# Substitutions in a minibinder against a Methylobacterium DUF1476 protein

Our target was a DUF1476 domain-containing protein from Methylobacterium, or possibly one domain of it: MLKAFEERERAAELLFVRGEEMRFAAHCYAVRSLAAYAMRKLGVDGQTSEAYARALIATLIEGVADDEALITRVQADLAANGVDVPLAELRIELMRSTAQTAGAAGLMSAELNQSSRSQPVV

Our starting design was a 92-residue minibinder: MSKKTFRILIIIALLLIIIILLRSGSEDSDEYEEKLQEIADYAQNGGPPEELEPKAKRLLRAMANDPDFTADEVIFVAVKLRFVVREAKKQQ

The predicted pose of the binder on its target:
């Protein structure tokens, strides 16, 4: 009995933590997709693309993540390599990646007749 | 969250990060473990949370510059370190 109460309390705390972790992980995966999008415009190899993704993800820890700052950095990185991409295009791609990641998470909770995909906002 | 449950979750998160660091085979594994121990000591001893976040960021930046880690491994560690930082802030 006492053991059962402890396991219920621990399970509830793990579910709360998992929800916050899943939201942040979904954001990280969206940023990874943005990084891949940008690196496709440069035509770099997979190792370089992976390194860029790791660098962008490393900036997302609490206190450093800001979507506008992130897309501004991506724009500057592309410009430094001779490719000019408007901020609006990068913003749309991040929104699209976020919607795809949110849609994938929604599939785990809604197996039939549902899609949690949001339309990109321009 | 109870203080006992908080400490257990922090320990589990840090152990999972250590497993990722050891699996990578990085030649800098001792340095990563030292940085992680510094974060653990700081988070459990109640240091100012504004100092904890830079320590976590330095670890993640080191991992990002190390080709022995995949982006998915960096995401996993970032998720766990963000949890540690945020929960340490809540203990204020």
């Amino acid at each position: 009995m006492l053991k059962a109460f402890e396991e219920r309390e621990r399970a509830a705390e793990l579910l709360f933590v998992r929800g916050e972790e899943m939201r942040f992980a979904a954001h990280c995966y969206a940023v990874r997709s943005l990084a891949a999008y940008a690196m496709r415009k440069l035509g770099v190899d997979g190792q370089t693309s992976e390194a860029y993704a790791r660098a962008l993800i490393a900036t997302l820890i609490e206190g450093v993540a800001d979507d506008e700052a992130l897309i501004t950095r991506v724009q500057a990185d592309l410009a430094a390599n001779g490719v000019d991409v408007p901020l609006a295009e990068l913003r749309i791609e991040l929104m699209r990646s976020t919607a795809q990641t949110a849609g994938a998470a929604g599939l785990m909770s809604a197996e039939l007749n549902q899609s949690s995909r949001s339309q990109p906002v321009v | 969250m109870s203080k006992k449950t908080f400490r257990i979750l922090i320990i589990i998160a840090l152990l999972l990060i250590i497993i990722i660091l050891l699996r990578s085979g990085s030649e800098d594994s001792d340095e990563y473990e030292e940085k992680l121990q510094e974060i653990a000591d700081y988070a459990q001893n109640g240091g100012p949370p504004e100092e904890l976040e830079p320590k976590a960021k330095r670890l993640l930046r080191a991992m990002a510059n190390d080709p022995d880690f995949t982006a998915d491994e960096v995401i996993f560690v970032a998720v766990k370190l963000r949890f540690v930082v945020r929960e340490a802030k809540k203990q204020q």

Let's look at the site. It was a largely helical surface where the target's hydrophobic V17, F24, A25, C28, Y29, I57 and I61 lay among the charged E21, R32, E50 and R54. The binder laid its fourth helix across it, with D72 forming a salt bridge to target R32, while its third helix and the following loop met target R54 and I61.

Every structure and outcome you will meet here was computed, and none was measured. Each variant carried one substitution and was compared with the reference, meaning the best design up to that point.

## A64N

We began in the binder's third helix, where A64 packed against target R54 and hydrogen-bonded to it through the backbone. With asparagine there, the predicted effect was neutral. The new side chain added a hydrogen bond to the R54 backbone and reached target I61, but the pose shifted and binder V74 lost R54. Gains and losses may have cancelled, and alanine stayed.

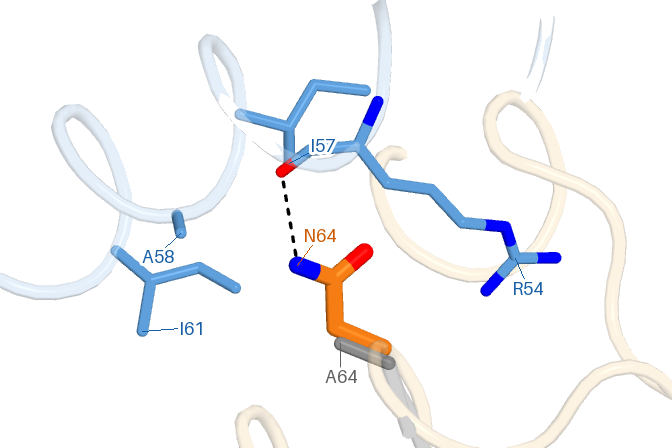
A64N near target R54, I57, A58 and I61, with the old binder laid onto the new pose; in close-ups the old side chain is gray, the new one orange and target residues blue. The close-ups each come from a single predicted structure, whose polar contacts are dashed; some don't hold up in repeat predictions, and the text doesn't count them.

## L9V

Binder L9, in the first helix, had no lasting contact with the target. Shortening it to valine made essentially no difference to the prediction. Valine found no steady partner either, so there was probably little to lose, and we kept leucine.

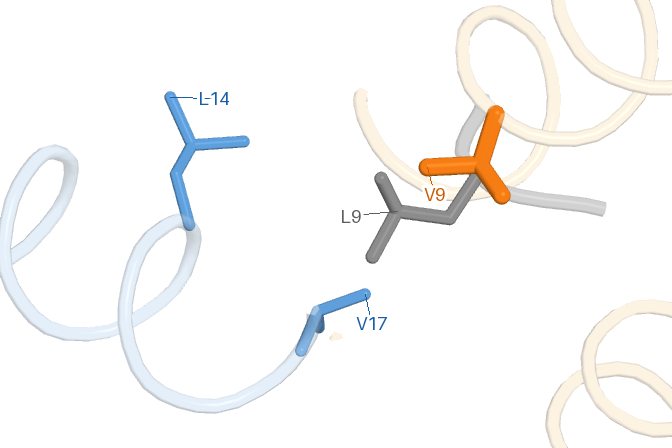
L9V beside target L14 and V17.

## I75Y

Now consider binder I75, on the fourth helix, which packed against target C28, Y29 and I57. The predicted effect of tyrosine was strongly negative. The variant could not be placed on the target with confidence, so we had no new contacts to read. Most likely a long, rigid aromatic ring could not fit where the compact isoleucine had nestled.

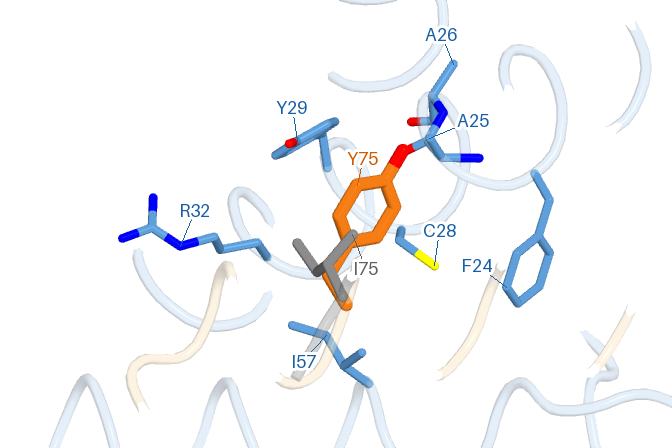
The I75Y variant laid onto the earlier pose, among target F24, A25, C28, Y29, R32 and I57.

## K89M

Near the end of that helix, binder K89 made no regular target contact. Exchanging it for methionine came out neutral in the prediction. Methionine also stayed clear of the target, suggesting that the charge here mattered little to the interface. Lysine remained.

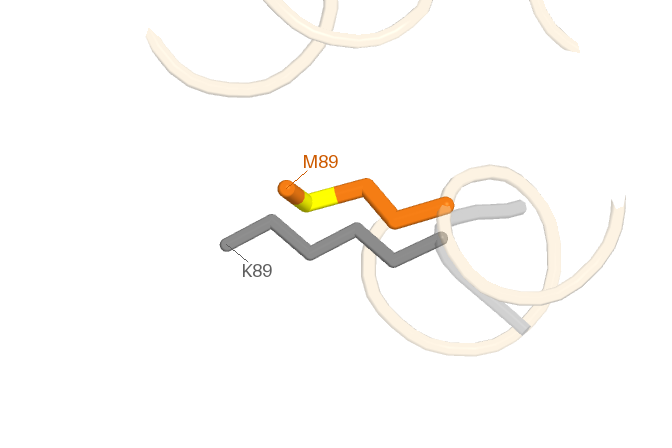
K89M, with the old binder laid onto the new pose and no target residue close enough to draw.

## F69E

Binder F69 sat in the loop before the fourth helix, hydrogen-bonding through its backbone to target R54. For glutamate, a very different residue, the predicted effect was negligible. The bond survived, and binder D66 added another backbone bond to R54. A main-chain contact can be made by many residues, which probably explains the tolerance. The reference was unchanged.

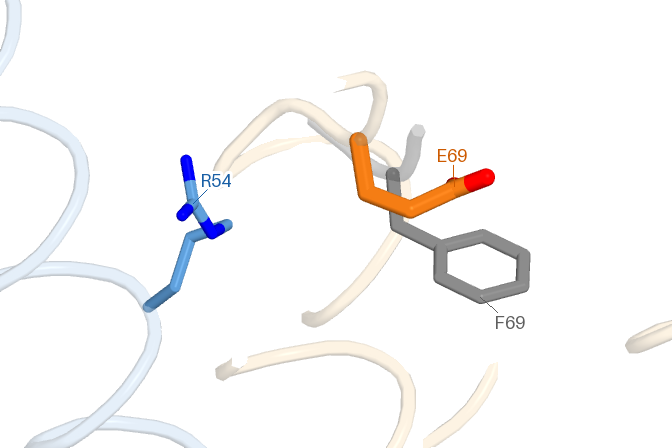
F69E next to target R54.

## V79F

One turn beyond I75, binder V79 packed on target E21, F24 and A25. Enlarging it to phenylalanine had a negative predicted effect. The pose moved, and the ring kept E21 and A25 but touched M22 in place of F24. It seems the extra bulk could not settle into valine's space, so valine stayed.

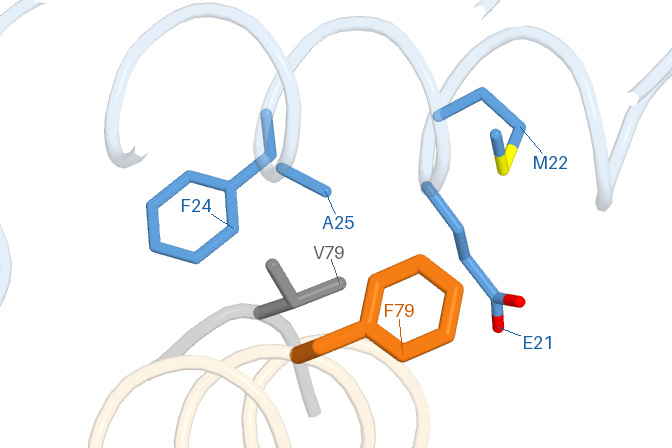
V79F against target E21, M22, F24 and A25.

## K80A

Its neighbor, binder K80, had no stable contact with the target. When we trimmed it to alanine, the predicted effect was neutral. Alanine made no steady contact, while in a shifted pose binder R86 packed on target E20 and formed a salt bridge with E21. This brought no net advantage, and lysine was retained.

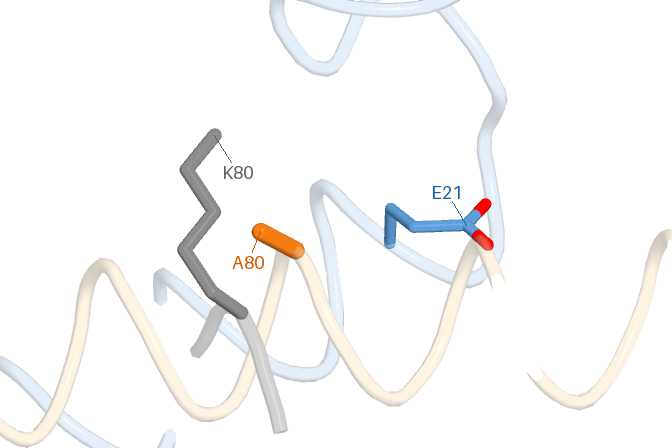
K80A near target E21.

## I12Q

Back in the first helix, binder I12 had no consistent partner on the target. Glutamine there gave a positive predicted effect, and this variant became the reference. Q12 had no steady contact either. Binder K57 gained packing on target I61, but that had also happened in neutral variants, so the contacts did not explain the gain. Perhaps a polar residue helped this very hydrophobic helix adopt a better-defined arrangement.

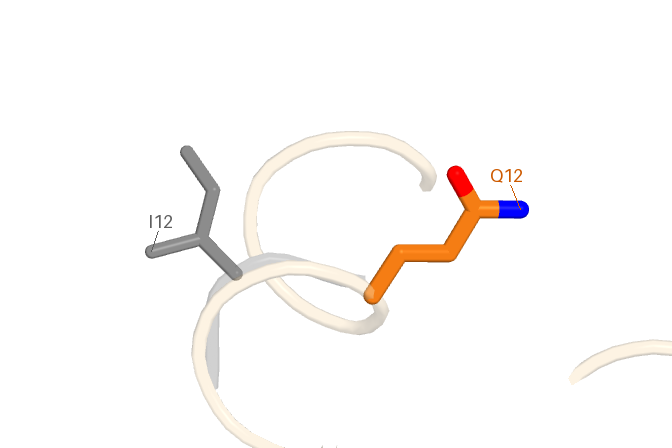
I12Q, with the old binder laid onto the new pose and no target residue within drawing range.

## K3R

Binder K3, at the start of the same helix, was not engaged with the target. The prediction was indifferent to arginine. That was plausible for a swap that preserved the charge and created no lasting contact, and we left lysine in place.

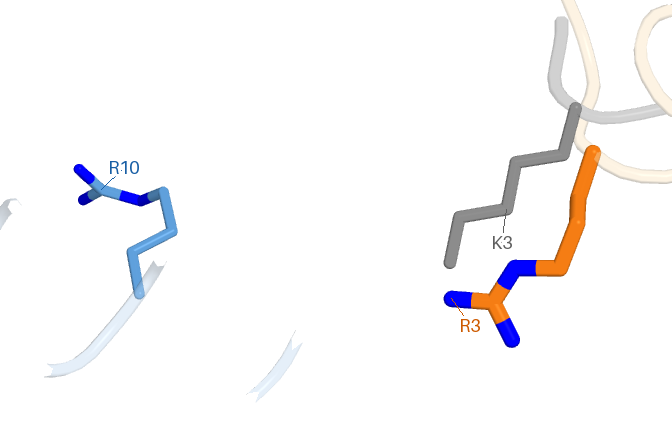
K3R near target R10.

## I19R

Further along the first helix, binder I19 also lacked a steady target contact. The predicted effect of arginine was positive, and we carried it forward alongside Q12. R19 only grazed target S115, Q119 and P120. Elsewhere, binder R82 gained target I61 as binder K57 lost it, and binder F83 reached target E20. Such faint touches were an unlikely explanation alone; making the greasy helix more polar may again have helped.

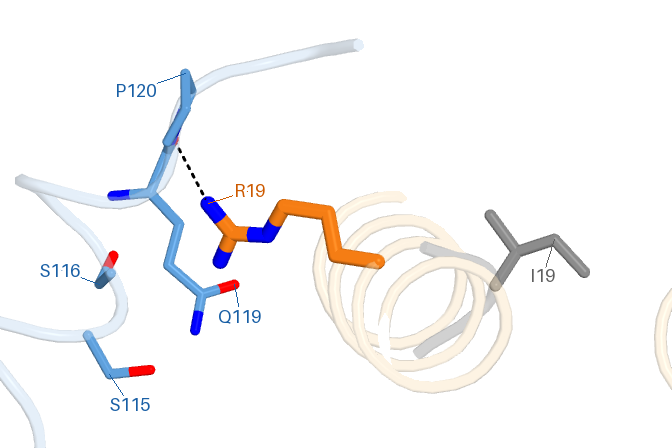
I19R near target S115, S116, Q119 and P120, with the old binder laid onto the new pose.

## L60Q

In the third helix, binder L60 rested on target A58 and I61. Here glutamine had a large negative predicted effect. It kept I61 but lost A58, and the binder's L9, A64 and V74 lost packing on target V17, R54 and I57, respectively, despite some new contacts along the fourth helix. Probably a polar amide was a poor cover for this nonpolar patch. Leucine stayed.

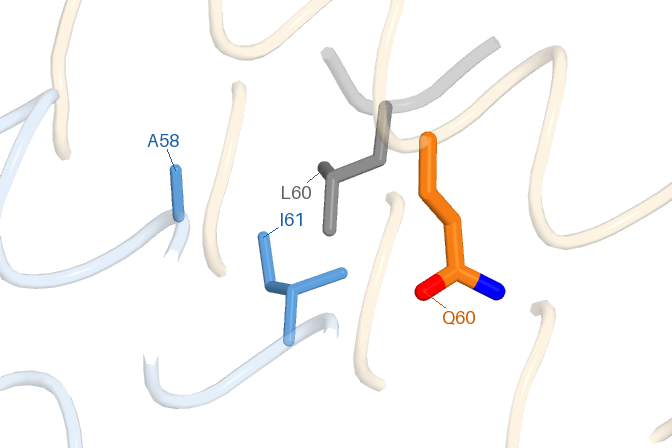
L60Q facing target A58 and I61.

## A78S

Binder A78, in the fourth helix, just brushed target F24 and I57. Serine left the prediction about where it was. It brushed the same residues, suggesting room for a small hydroxyl but no benefit from it, so alanine was kept.

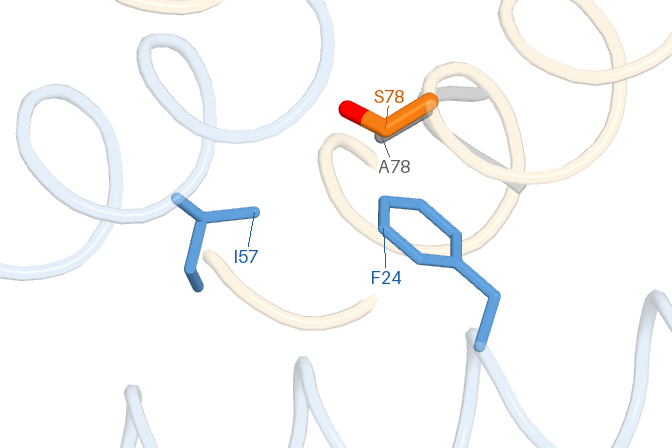
A78S beside target F24 and I57.

## F83V

Further down that helix, binder F83 packed against target V17 and E20. Cutting it back to valine was positive in its predicted effect, giving us a new reference. V83 packed on target E21 instead, and binder T5 gained contact with target L14. The smaller side chain may have let the binder sit more comfortably along this target helix.

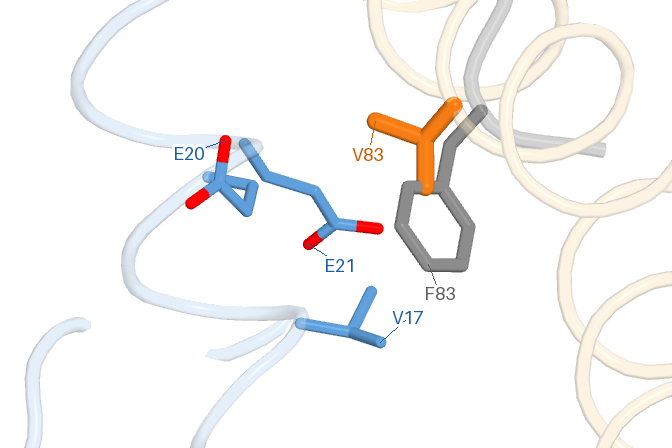
F83V near target V17, E20 and E21.

## R61L

Binder R61, in the third helix, held no steady contact with the target. With leucine, the predicted effect was negative. Notice that the leucine did find partners, in target A58, I61 and E62. Although the fourth helix also gained contacts, binder L60 lost target A58, binder A64 lost its packing on R54, and binder T5 lost its packing on E13. The newcomer may have displaced better-placed neighbors, and arginine remained.

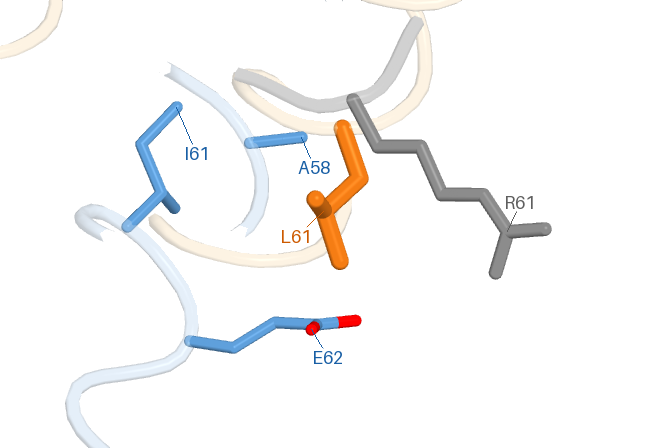
R61L against target A58, I61 and E62.

## F76V

Binder F76 lay beside I75 but made no persistent target contact. For valine, the predicted effect was neither positive nor negative. It was equally unengaged, so the ring apparently contributed little to the interface. We stayed with phenylalanine.

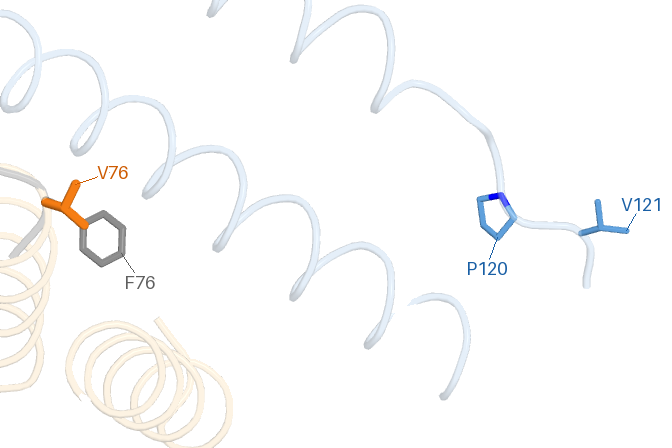
F76V near target P120 and V121.

## V79Y

We returned to binder V79, still packed on target E21, F24 and A25, and tried tyrosine. The predicted effect was sharply negative. Y79 touched E21 and M22 but lost both F24 and A25, the pose shifted, and binder T5 came away from target E13 and L14. Taken with phenylalanine, this suggested a space too tight for an aromatic ring. Valine was retained.

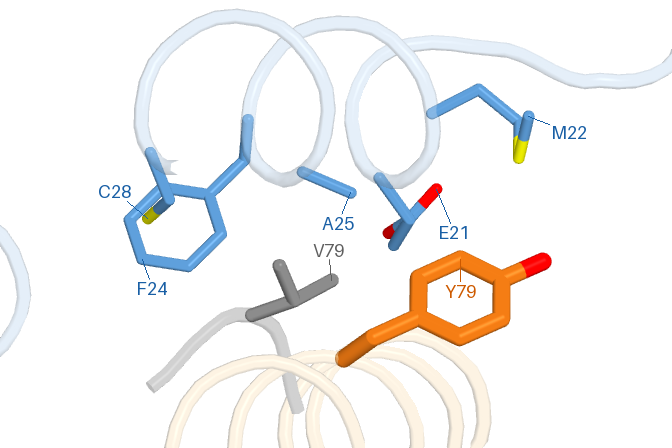
V79Y among target E21, M22, F24, A25 and C28.

## K80A in the current reference

By this stage, binder K80 packed against target E21 and formed a salt bridge with it. Alanine now had a strongly negative predicted effect. It barely reached target L15, the pose shifted, and binder T5 lost target E13 and L14. Binder R86 paired with E21, as before, but evidently did not compensate. The likely lesson is that the same substitution was harmless while lysine was idle and costly once it had a partner. K80 stayed.

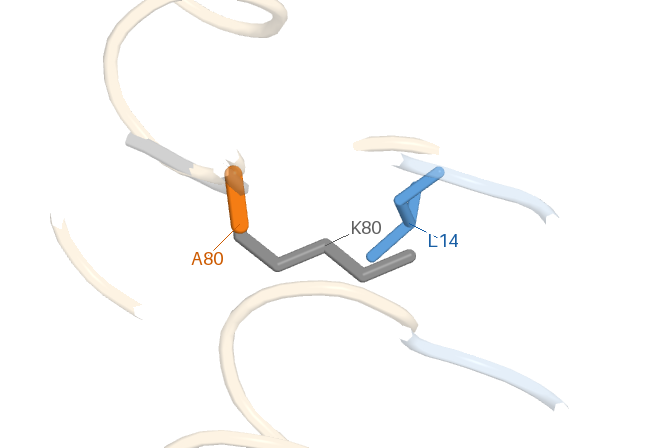
K80A near target L14, with the old binder laid onto the new pose.

## Q12N

Binder Q12, in the first helix, still had no steady target contact. Shortening it to asparagine had no appreciable predicted effect. N12 remained unengaged; binder T5 lost target E13 and L14, while binder V83 and E87 gained V17. Either polar amide seemed to serve, and the T5 contacts looked replaceable. We kept glutamine.

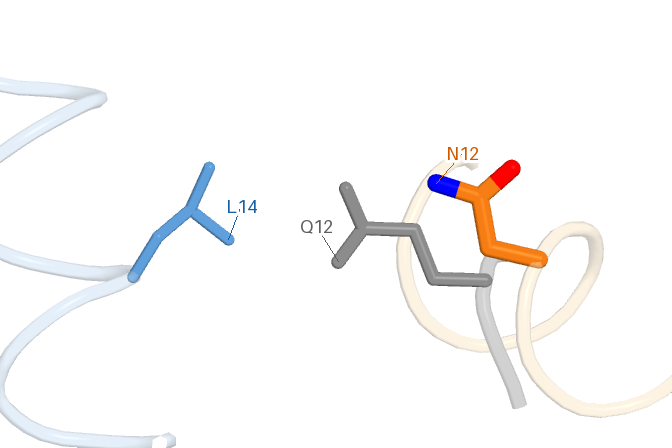
Q12N near target L14.

## R23A

Binder R23, late in the first helix, made no sustained contact with the target. Alanine proved neutral in the prediction. It made no such contact either, so the long charged side chain was probably dispensable for the interface. The reference stood.

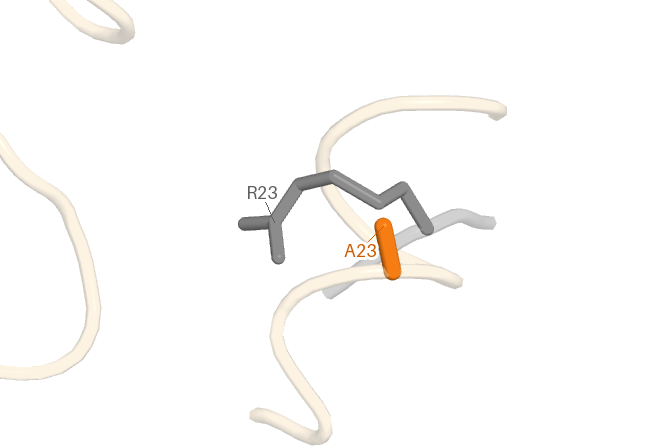
R23A, with no target residue near enough to be drawn.

## The final design and what this target wants

The best design overall carried I12Q, I19R and F83V: MSKKTFRILIIQALLLIIRILLRSGSEDSDEYEEKLQEIADYAQNGGPPEELEPKAKRLLRAMANDPDFTADEVIFVAVKLRVVVREAKKQQ

Its predicted advantage over the starting design was large, and its interface was modelled with confidence.

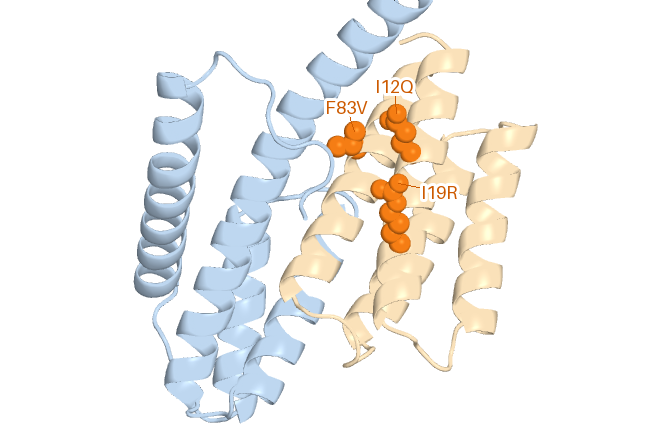
The whole final complex, with the target pale blue, the binder pale orange and the side chains that differ from the start as orange spheres.

So what did the predictions favor? At the center, they favored compact, branched hydrophobic side chains on the binder's fourth helix: I75 against target C28, Y29, R32 and I57, and V79 against target E21, F24 and A25. Valine was also preferred to phenylalanine at binder position 83. In the third helix, they favored the nonpolar L60 over target A58 and I61.

Around that core, they favored a positive charge at binder position 80 once it could pair with target E21. Binder D72 bridged to target R32, and binder R82 packed on target F24 and I61, though neither was varied. The backbone at binder positions 64 and 69 held target R54 and tolerated the side chains we tried. In the first helix, polar residues beat isoleucine at binder positions 12 and 19, for reasons the contacts left unclear.

The predictions argued against aromatic rings at binder positions 75 and 79, a polar amide at 60, leucine at 61, and removing an engaged K80. On this target, they favored side chains that fitted the existing pose over ones that simply added bulk or contacts.